Scientist: What is the target, and where does the binder sit?

Colleague: It is the N-terminal domain of a bacterial M17 leucyl aminopeptidase. The site combines an exposed strand, neighboring helices and several arginines.

Scientist: The target sequence is MLQLILTSLPYDRIPAQAVVSTFFKDVRPLQGTSALIDWRLNGRLSRLILDHRISGEYLETLMVPLNGRLRAKELLLFGLGSLSEWNEKRLGSLLESIISKSSGMRYRQIVFSFEDLAKDFMEWRNYLRELVVHLYPLAEERDISFVCRENDKWIAETRRRNMDLGVDVQIDYDF

The starting 66-residue minibinder is MTPEEIKERVLEVVPNAVPLDEEVDEDANEIEVDFAILDDDGNEVFRLTAQADIEDDDDHIMRIEN

Colleague: All structures and outcomes here are computed, not measured. The binder's fourth strand pairs with target Thr61 and Met63 through backbone hydrogen bonds.

Scientist: Take Glu30→Arg, Val45→Pro, Asp59→Asn and Arg63→Gln in the binder. Glu30 pairs with target Arg53, Val45 grazes Gly104, Asp59 contacts Arg44, Pro65 and Asn67, and Arg63 engages Arg53, Glu60 and Leu62.

Colleague: The calculation strongly disfavors this variant and finds no reliable pose. Losing two salt bridges and putting proline in a strand could each contribute.

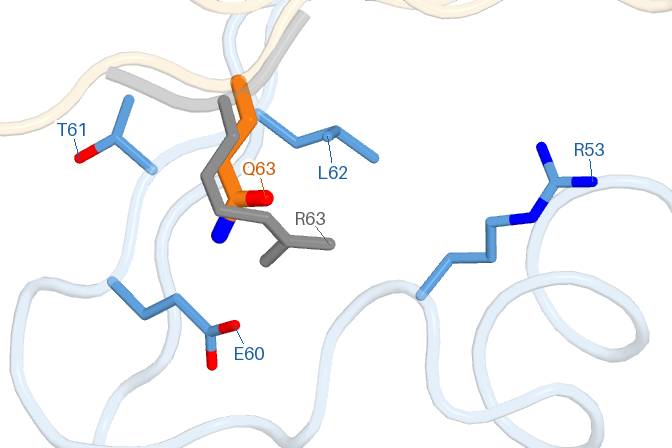
Arg63→Gln near target Arg53, Glu60 and Leu62, with the old side chain gray, the new orange and the target blue. The close-ups each come from a single predicted structure, whose polar contacts are dashed; only those that persist from model to model count as bonds in the text.

Scientist: What about Glu44→Gln and Met62→Tyr? Binder Glu44 has no lasting contact, while Met62 pairs with and rests against target Met63.

Colleague: This is expected to be a weaker binder. Tyr62 keeps the pairing and reaches target Pro65, but binder Asp58 loses target Arg44 and Arg47. The ring may displace the neighboring loop.

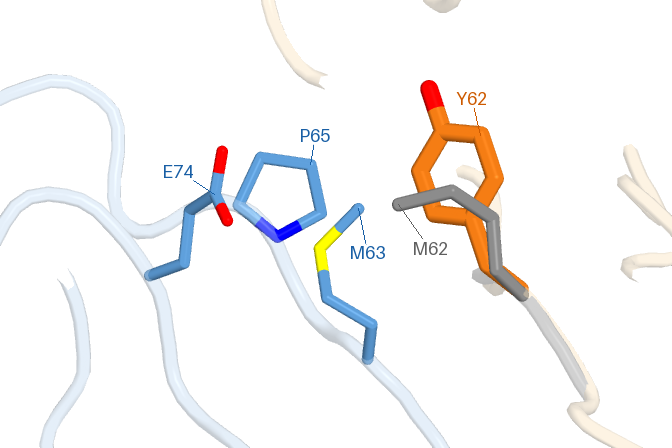
Met62→Tyr with target Met63, Pro65 and Glu74.

Scientist: And Asp53→Glu with Asp58→Leu? Asp53 forms a salt bridge with target Arg53, and Asp58 forms one with Arg47 while touching Arg44.

Colleague: A much weaker binder is expected. Neither new residue holds a contact. Leucine cannot pair with a charge, and glutamate's extra length may misplace its carboxylate.

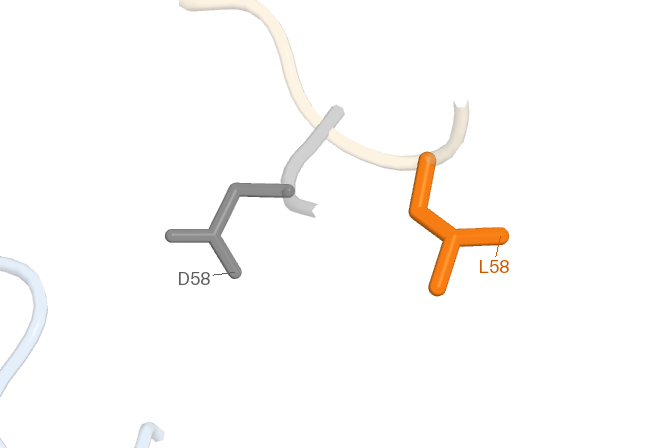
Asp58→Leu, with the old binder laid onto the new pose and no target residue close enough to draw.

Scientist: Consider Asn16→Gln and His60→Tyr. Asn16 hydrogen-bonds to the backbone of target Gly104 and touches Arg106, while His60 lies against Pro65.

Colleague: The calculation favors this pair, which becomes the parent sequence. Gln16 adds a hydrogen bond to the backbone of target Met105, and Tyr60 covers Met63 as well as Pro65. The longer reach of either could explain the gain.

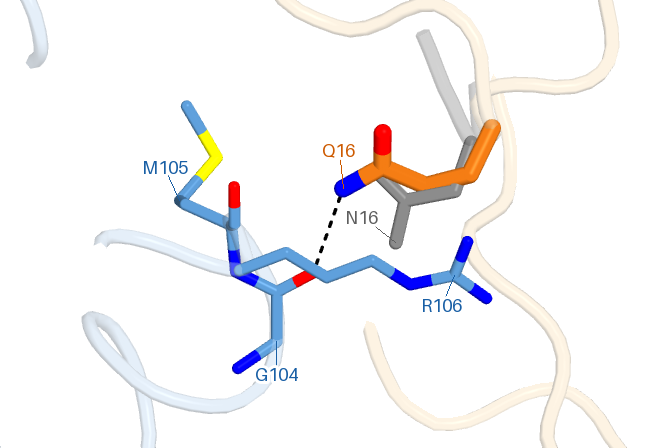
Asn16→Gln with target Gly104, Met105 and Arg106.

Scientist: How about Gln51→Ile with Met62→Tyr? Gln51 holds no contact, and Met62 still lies against target Met63.

Colleague: That is heavily disfavored by the calculation. Ile51 only brushes target Arg53, and Tyr62 again reaches Pro65, while binder Arg9 and Gln16 each lose a hydrogen bond. Both Tyr62 variants fall behind, suggesting a poor fit for the ring.

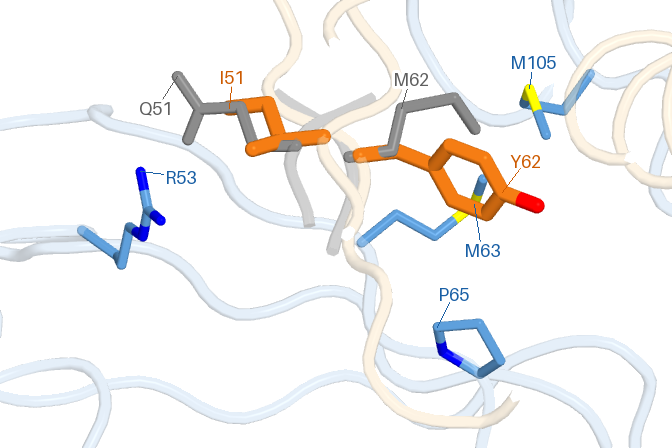
Met62→Tyr and Gln51→Ile with target Arg53, Met63, Pro65 and Met105.

Scientist: Take Phe46→Val and Tyr60→Ala. Phe46 sits on target Ser100, Lys101 and Gly104, and Tyr60 on Met63 and Pro65.

Colleague: The variant is expected to be a weaker binder. Val46 reaches only Gly104, and Ala60 skims target Arg44 and Pro65. Both probably bury too little surface.

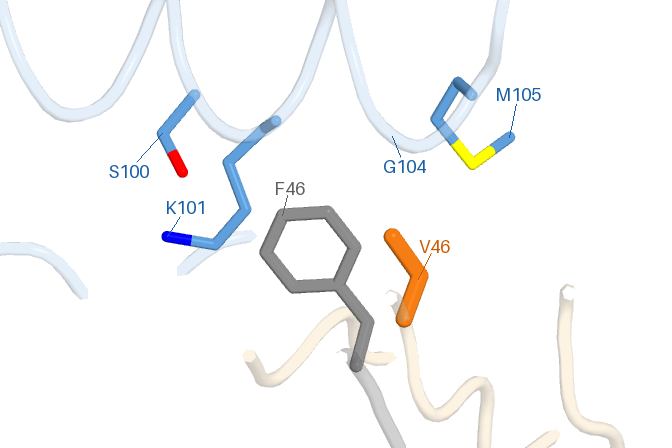
Phe46→Val with target Ser100, Lys101, Gly104 and Met105.

Scientist: And Asp39→Glu with Phe46→Leu? Asp39 has no persistent partner here, and Phe46 covers the same target helix.

Colleague: A stronger binder is expected, so both replacements enter the parent sequence. Leu46 meets target Lys101, Gly104 and Met105. Binder Leu48 also reaches Met105, and binder Asn66 hydrogen-bonds to target Ser100. Since Glu39 has no steady partner, a better fit of leucine is the likelier cause.

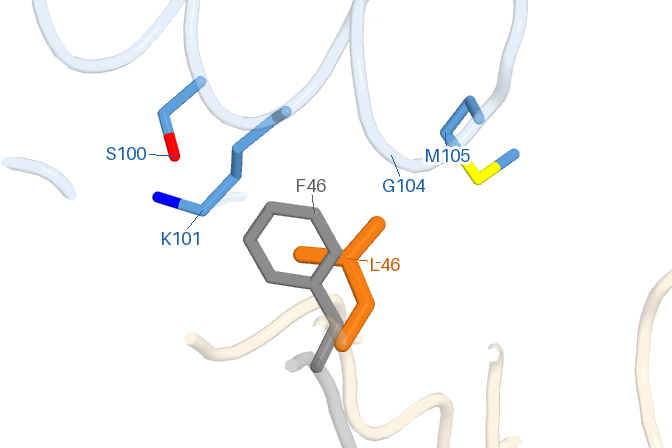
Phe46→Leu with target Ser100, Lys101, Gly104 and Met105.

Scientist: What of Gln16→Met, Asp58→Gln, Tyr60→Phe and Met62→Trp? The old residues contact target Met105 and Arg106, Arg47, Met63 and Pro65, and Met63, respectively.

Colleague: The calculation disfavors them by a wide margin. Trp62 adds target Met105, but Met16 loses the hydrogen bond, Gln58 loses the salt bridge and Phe60 makes only glancing contact. The added bulk apparently cannot compensate.

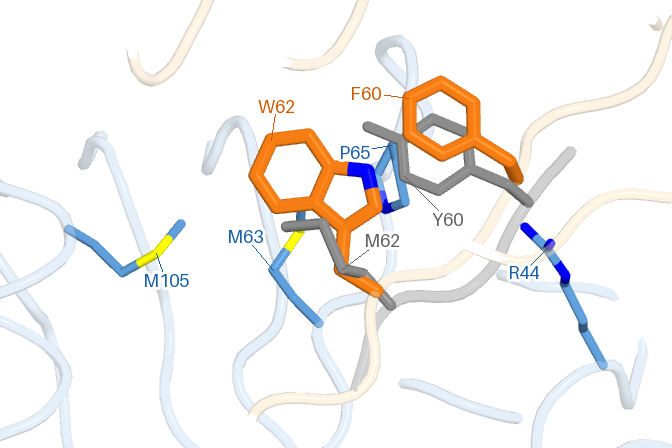
Met62→Trp and Tyr60→Phe with target Arg44, Met63, Pro65 and Met105.

Scientist: Consider Glu30→His, Asp53→Glu, Asp58→Met and Met62→Arg. Glu30 now only grazes target Arg53, the aspartates pair with Arg53 and Arg47, and Met62 meets Met63.

Colleague: This is expected to be a far weaker binder. Arg62 gains a salt bridge with target Glu74, but the other three hold no contact. Losing both aspartate bridges plausibly outweighs that gain.

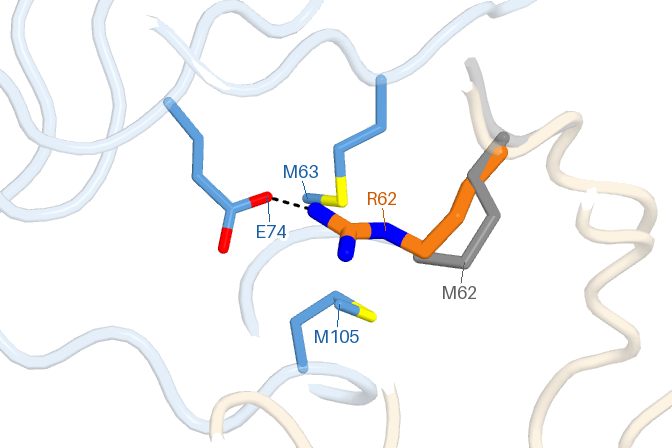
Met62→Arg with target Met63, Glu74 and Met105.

Scientist: How about Leu38→Asp and Arg63→Pro? Leu38 brushes target Arg106. Arg63 bonds to the backbone of Arg53, pairs with Glu60 and lies on Leu62.

Colleague: These are strongly disfavored by the calculation. The pose shifts, and although Asp38's backbone bonds to Arg106, Pro63 keeps only Leu62. Proline lacks both the charge and a backbone NH, so it may also distort the pairing strand.

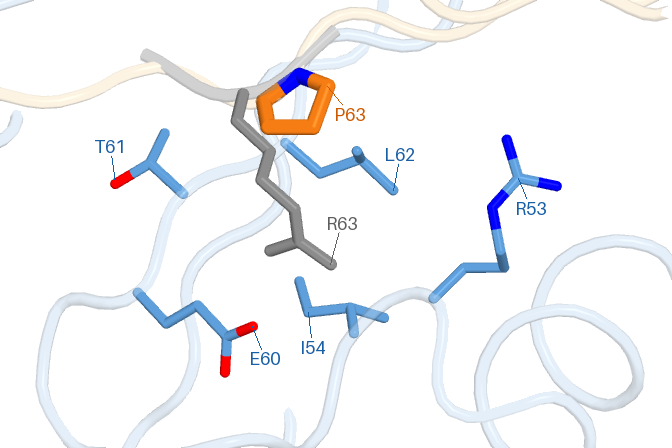
Arg63→Pro with target Arg53, Glu60, Thr61 and Leu62.

Scientist: Take Val14→Ala, Ile37→Val, Ile61→Tyr and Ile64→Leu. Val14 touches target Met105, Ile37 touches Gly104 and Met105, and Ile61 touches target Leu48. Ile64 pairs with Thr61 and contacts Lys101 and Met105.

Colleague: The result is expected to be a stronger binder, and all four carry forward. Tyr61 spans target Leu48, Arg53 and Leu62 and hydrogen-bonds to Arg53. Ala14 and Leu64 keep their contacts, Val37 recedes, and binder Asp58 gains a bridge to target Arg44. Tyrosine's ring and hydroxyl seem suited to this mixed patch, though no variant isolates it.

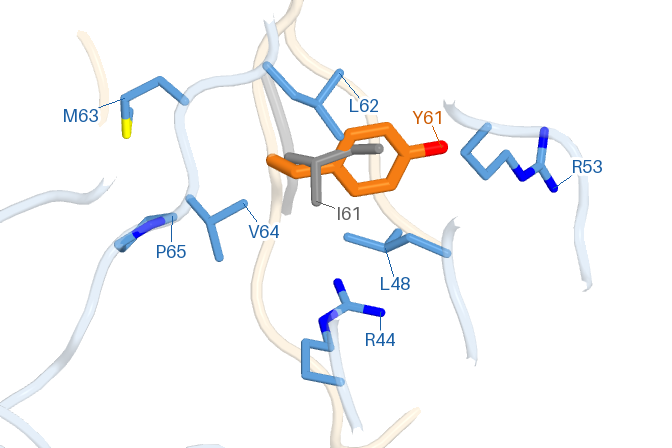
Ile61→Tyr with target Leu48, Arg53 and Leu62.

Scientist: And Leu46→Phe with Asp58→Glu? Leu46 rests on target Lys101, Gly104 and Met105, while Asp58 bridges Arg44 and Arg47.

Colleague: The calculation strongly disfavors the pair. Both keep those partners, so their own contacts hardly explain it. Binder Gln16, Leu48 and Met62 lose interactions with target Met105, perhaps because phenylalanine crowds that spot.

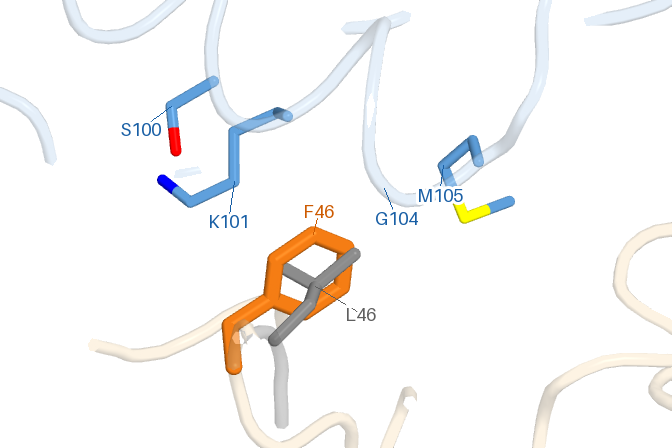
Leu46→Phe with target Ser100, Lys101, Gly104 and Met105.

Scientist: What about Glu39→Gln and Glu65→Ser? Glu39 has no stable partner, and Glu65 just skims target Lys101.

Colleague: The predicted binding is essentially unchanged, and the parent sequence stays. The contacts remain as sparse as before, suggesting both positions are peripheral.

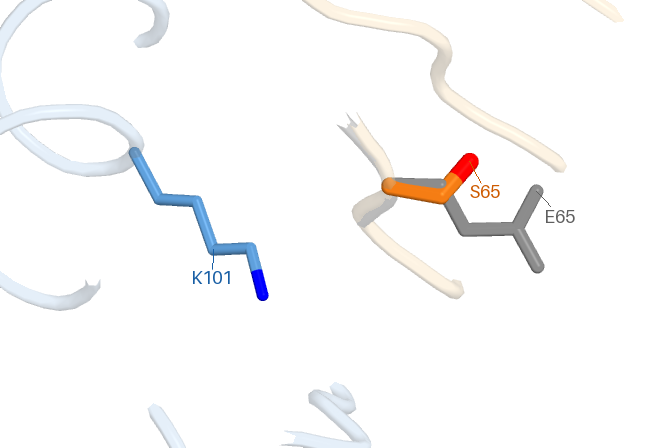
Glu65→Ser with target Lys101.

Scientist: Consider Tyr60→Phe and Leu64→Trp. Tyr60 covers target Met63 and Pro65. Leu64 pairs with the backbone of Thr61 and touches Lys101 and Met105.

Colleague: A much weaker binder is expected. Trp64 touches more, including target Leu76, but loses the backbone pairing, so it may pry the strands apart. Phe60 gains a backbone bond to target Arg44 but gives up Met63.

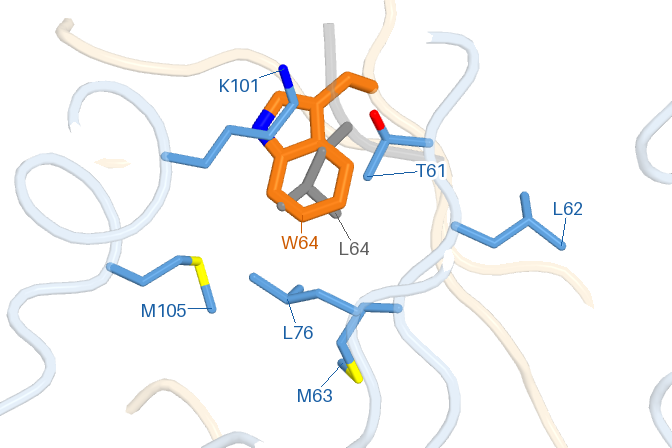
Leu64→Trp with target Thr61, Met63, Leu76, Lys101 and Met105.

Scientist: And Tyr60→Arg with Leu64→Arg, replacing those same contacts?

Colleague: That is sharply disfavored by the calculation, with no dependable pose. Positive charges probably suit neither largely nonpolar patch, especially near target Lys101 and Arg44.

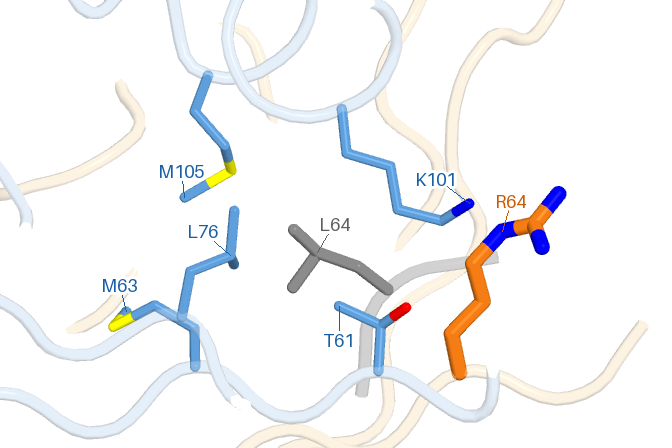
Leu64→Arg with target Thr61, Met63, Leu76, Lys101 and Met105.

Scientist: Which design comes out best?

Colleague: The one combining Val14→Ala, Asn16→Gln, Ile37→Val, Asp39→Glu, Phe46→Leu, His60→Tyr, Ile61→Tyr and Ile64→Leu. It has a confidently predicted interface and is expected to be a much stronger binder than the start.

Its sequence is MTPEEIKERVLEVAPQAVPLDEEVDEDANEIEVDFAVLEDDGNEVLRLTAQADIEDDDDYYMRLEN

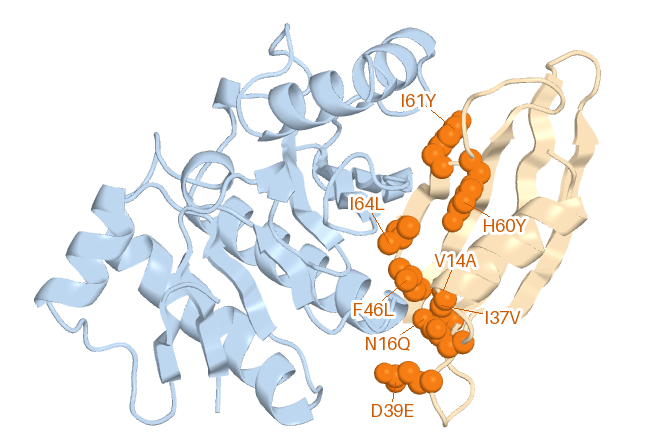
The final complex, with the target pale blue, the binder pale orange and side chains that differ from the start as orange spheres.

Scientist: So what does this target want?

Colleague: The predictions favor backbone pairing from binder Met62 and Leu64 to target Met63 and Thr61, flanked by tyrosines at binder positions 60 and 61. Around target Met105 they favor medium nonpolar side chains, such as binder Leu46 and Leu48, with Gln16 bonding to the target backbone. They also favor acids facing the arginines, particularly binder Asp58 at target Arg44 and Arg47, and binder Arg63 opposite target Glu60.

Because replacements always come in groups, individual effects are inferences. Still, the predictions argue against proline in the binder's strands, large rings or arginine at 62 and 64, shrinking 46 or 60 too far, and replacing Asp53 or Asp58.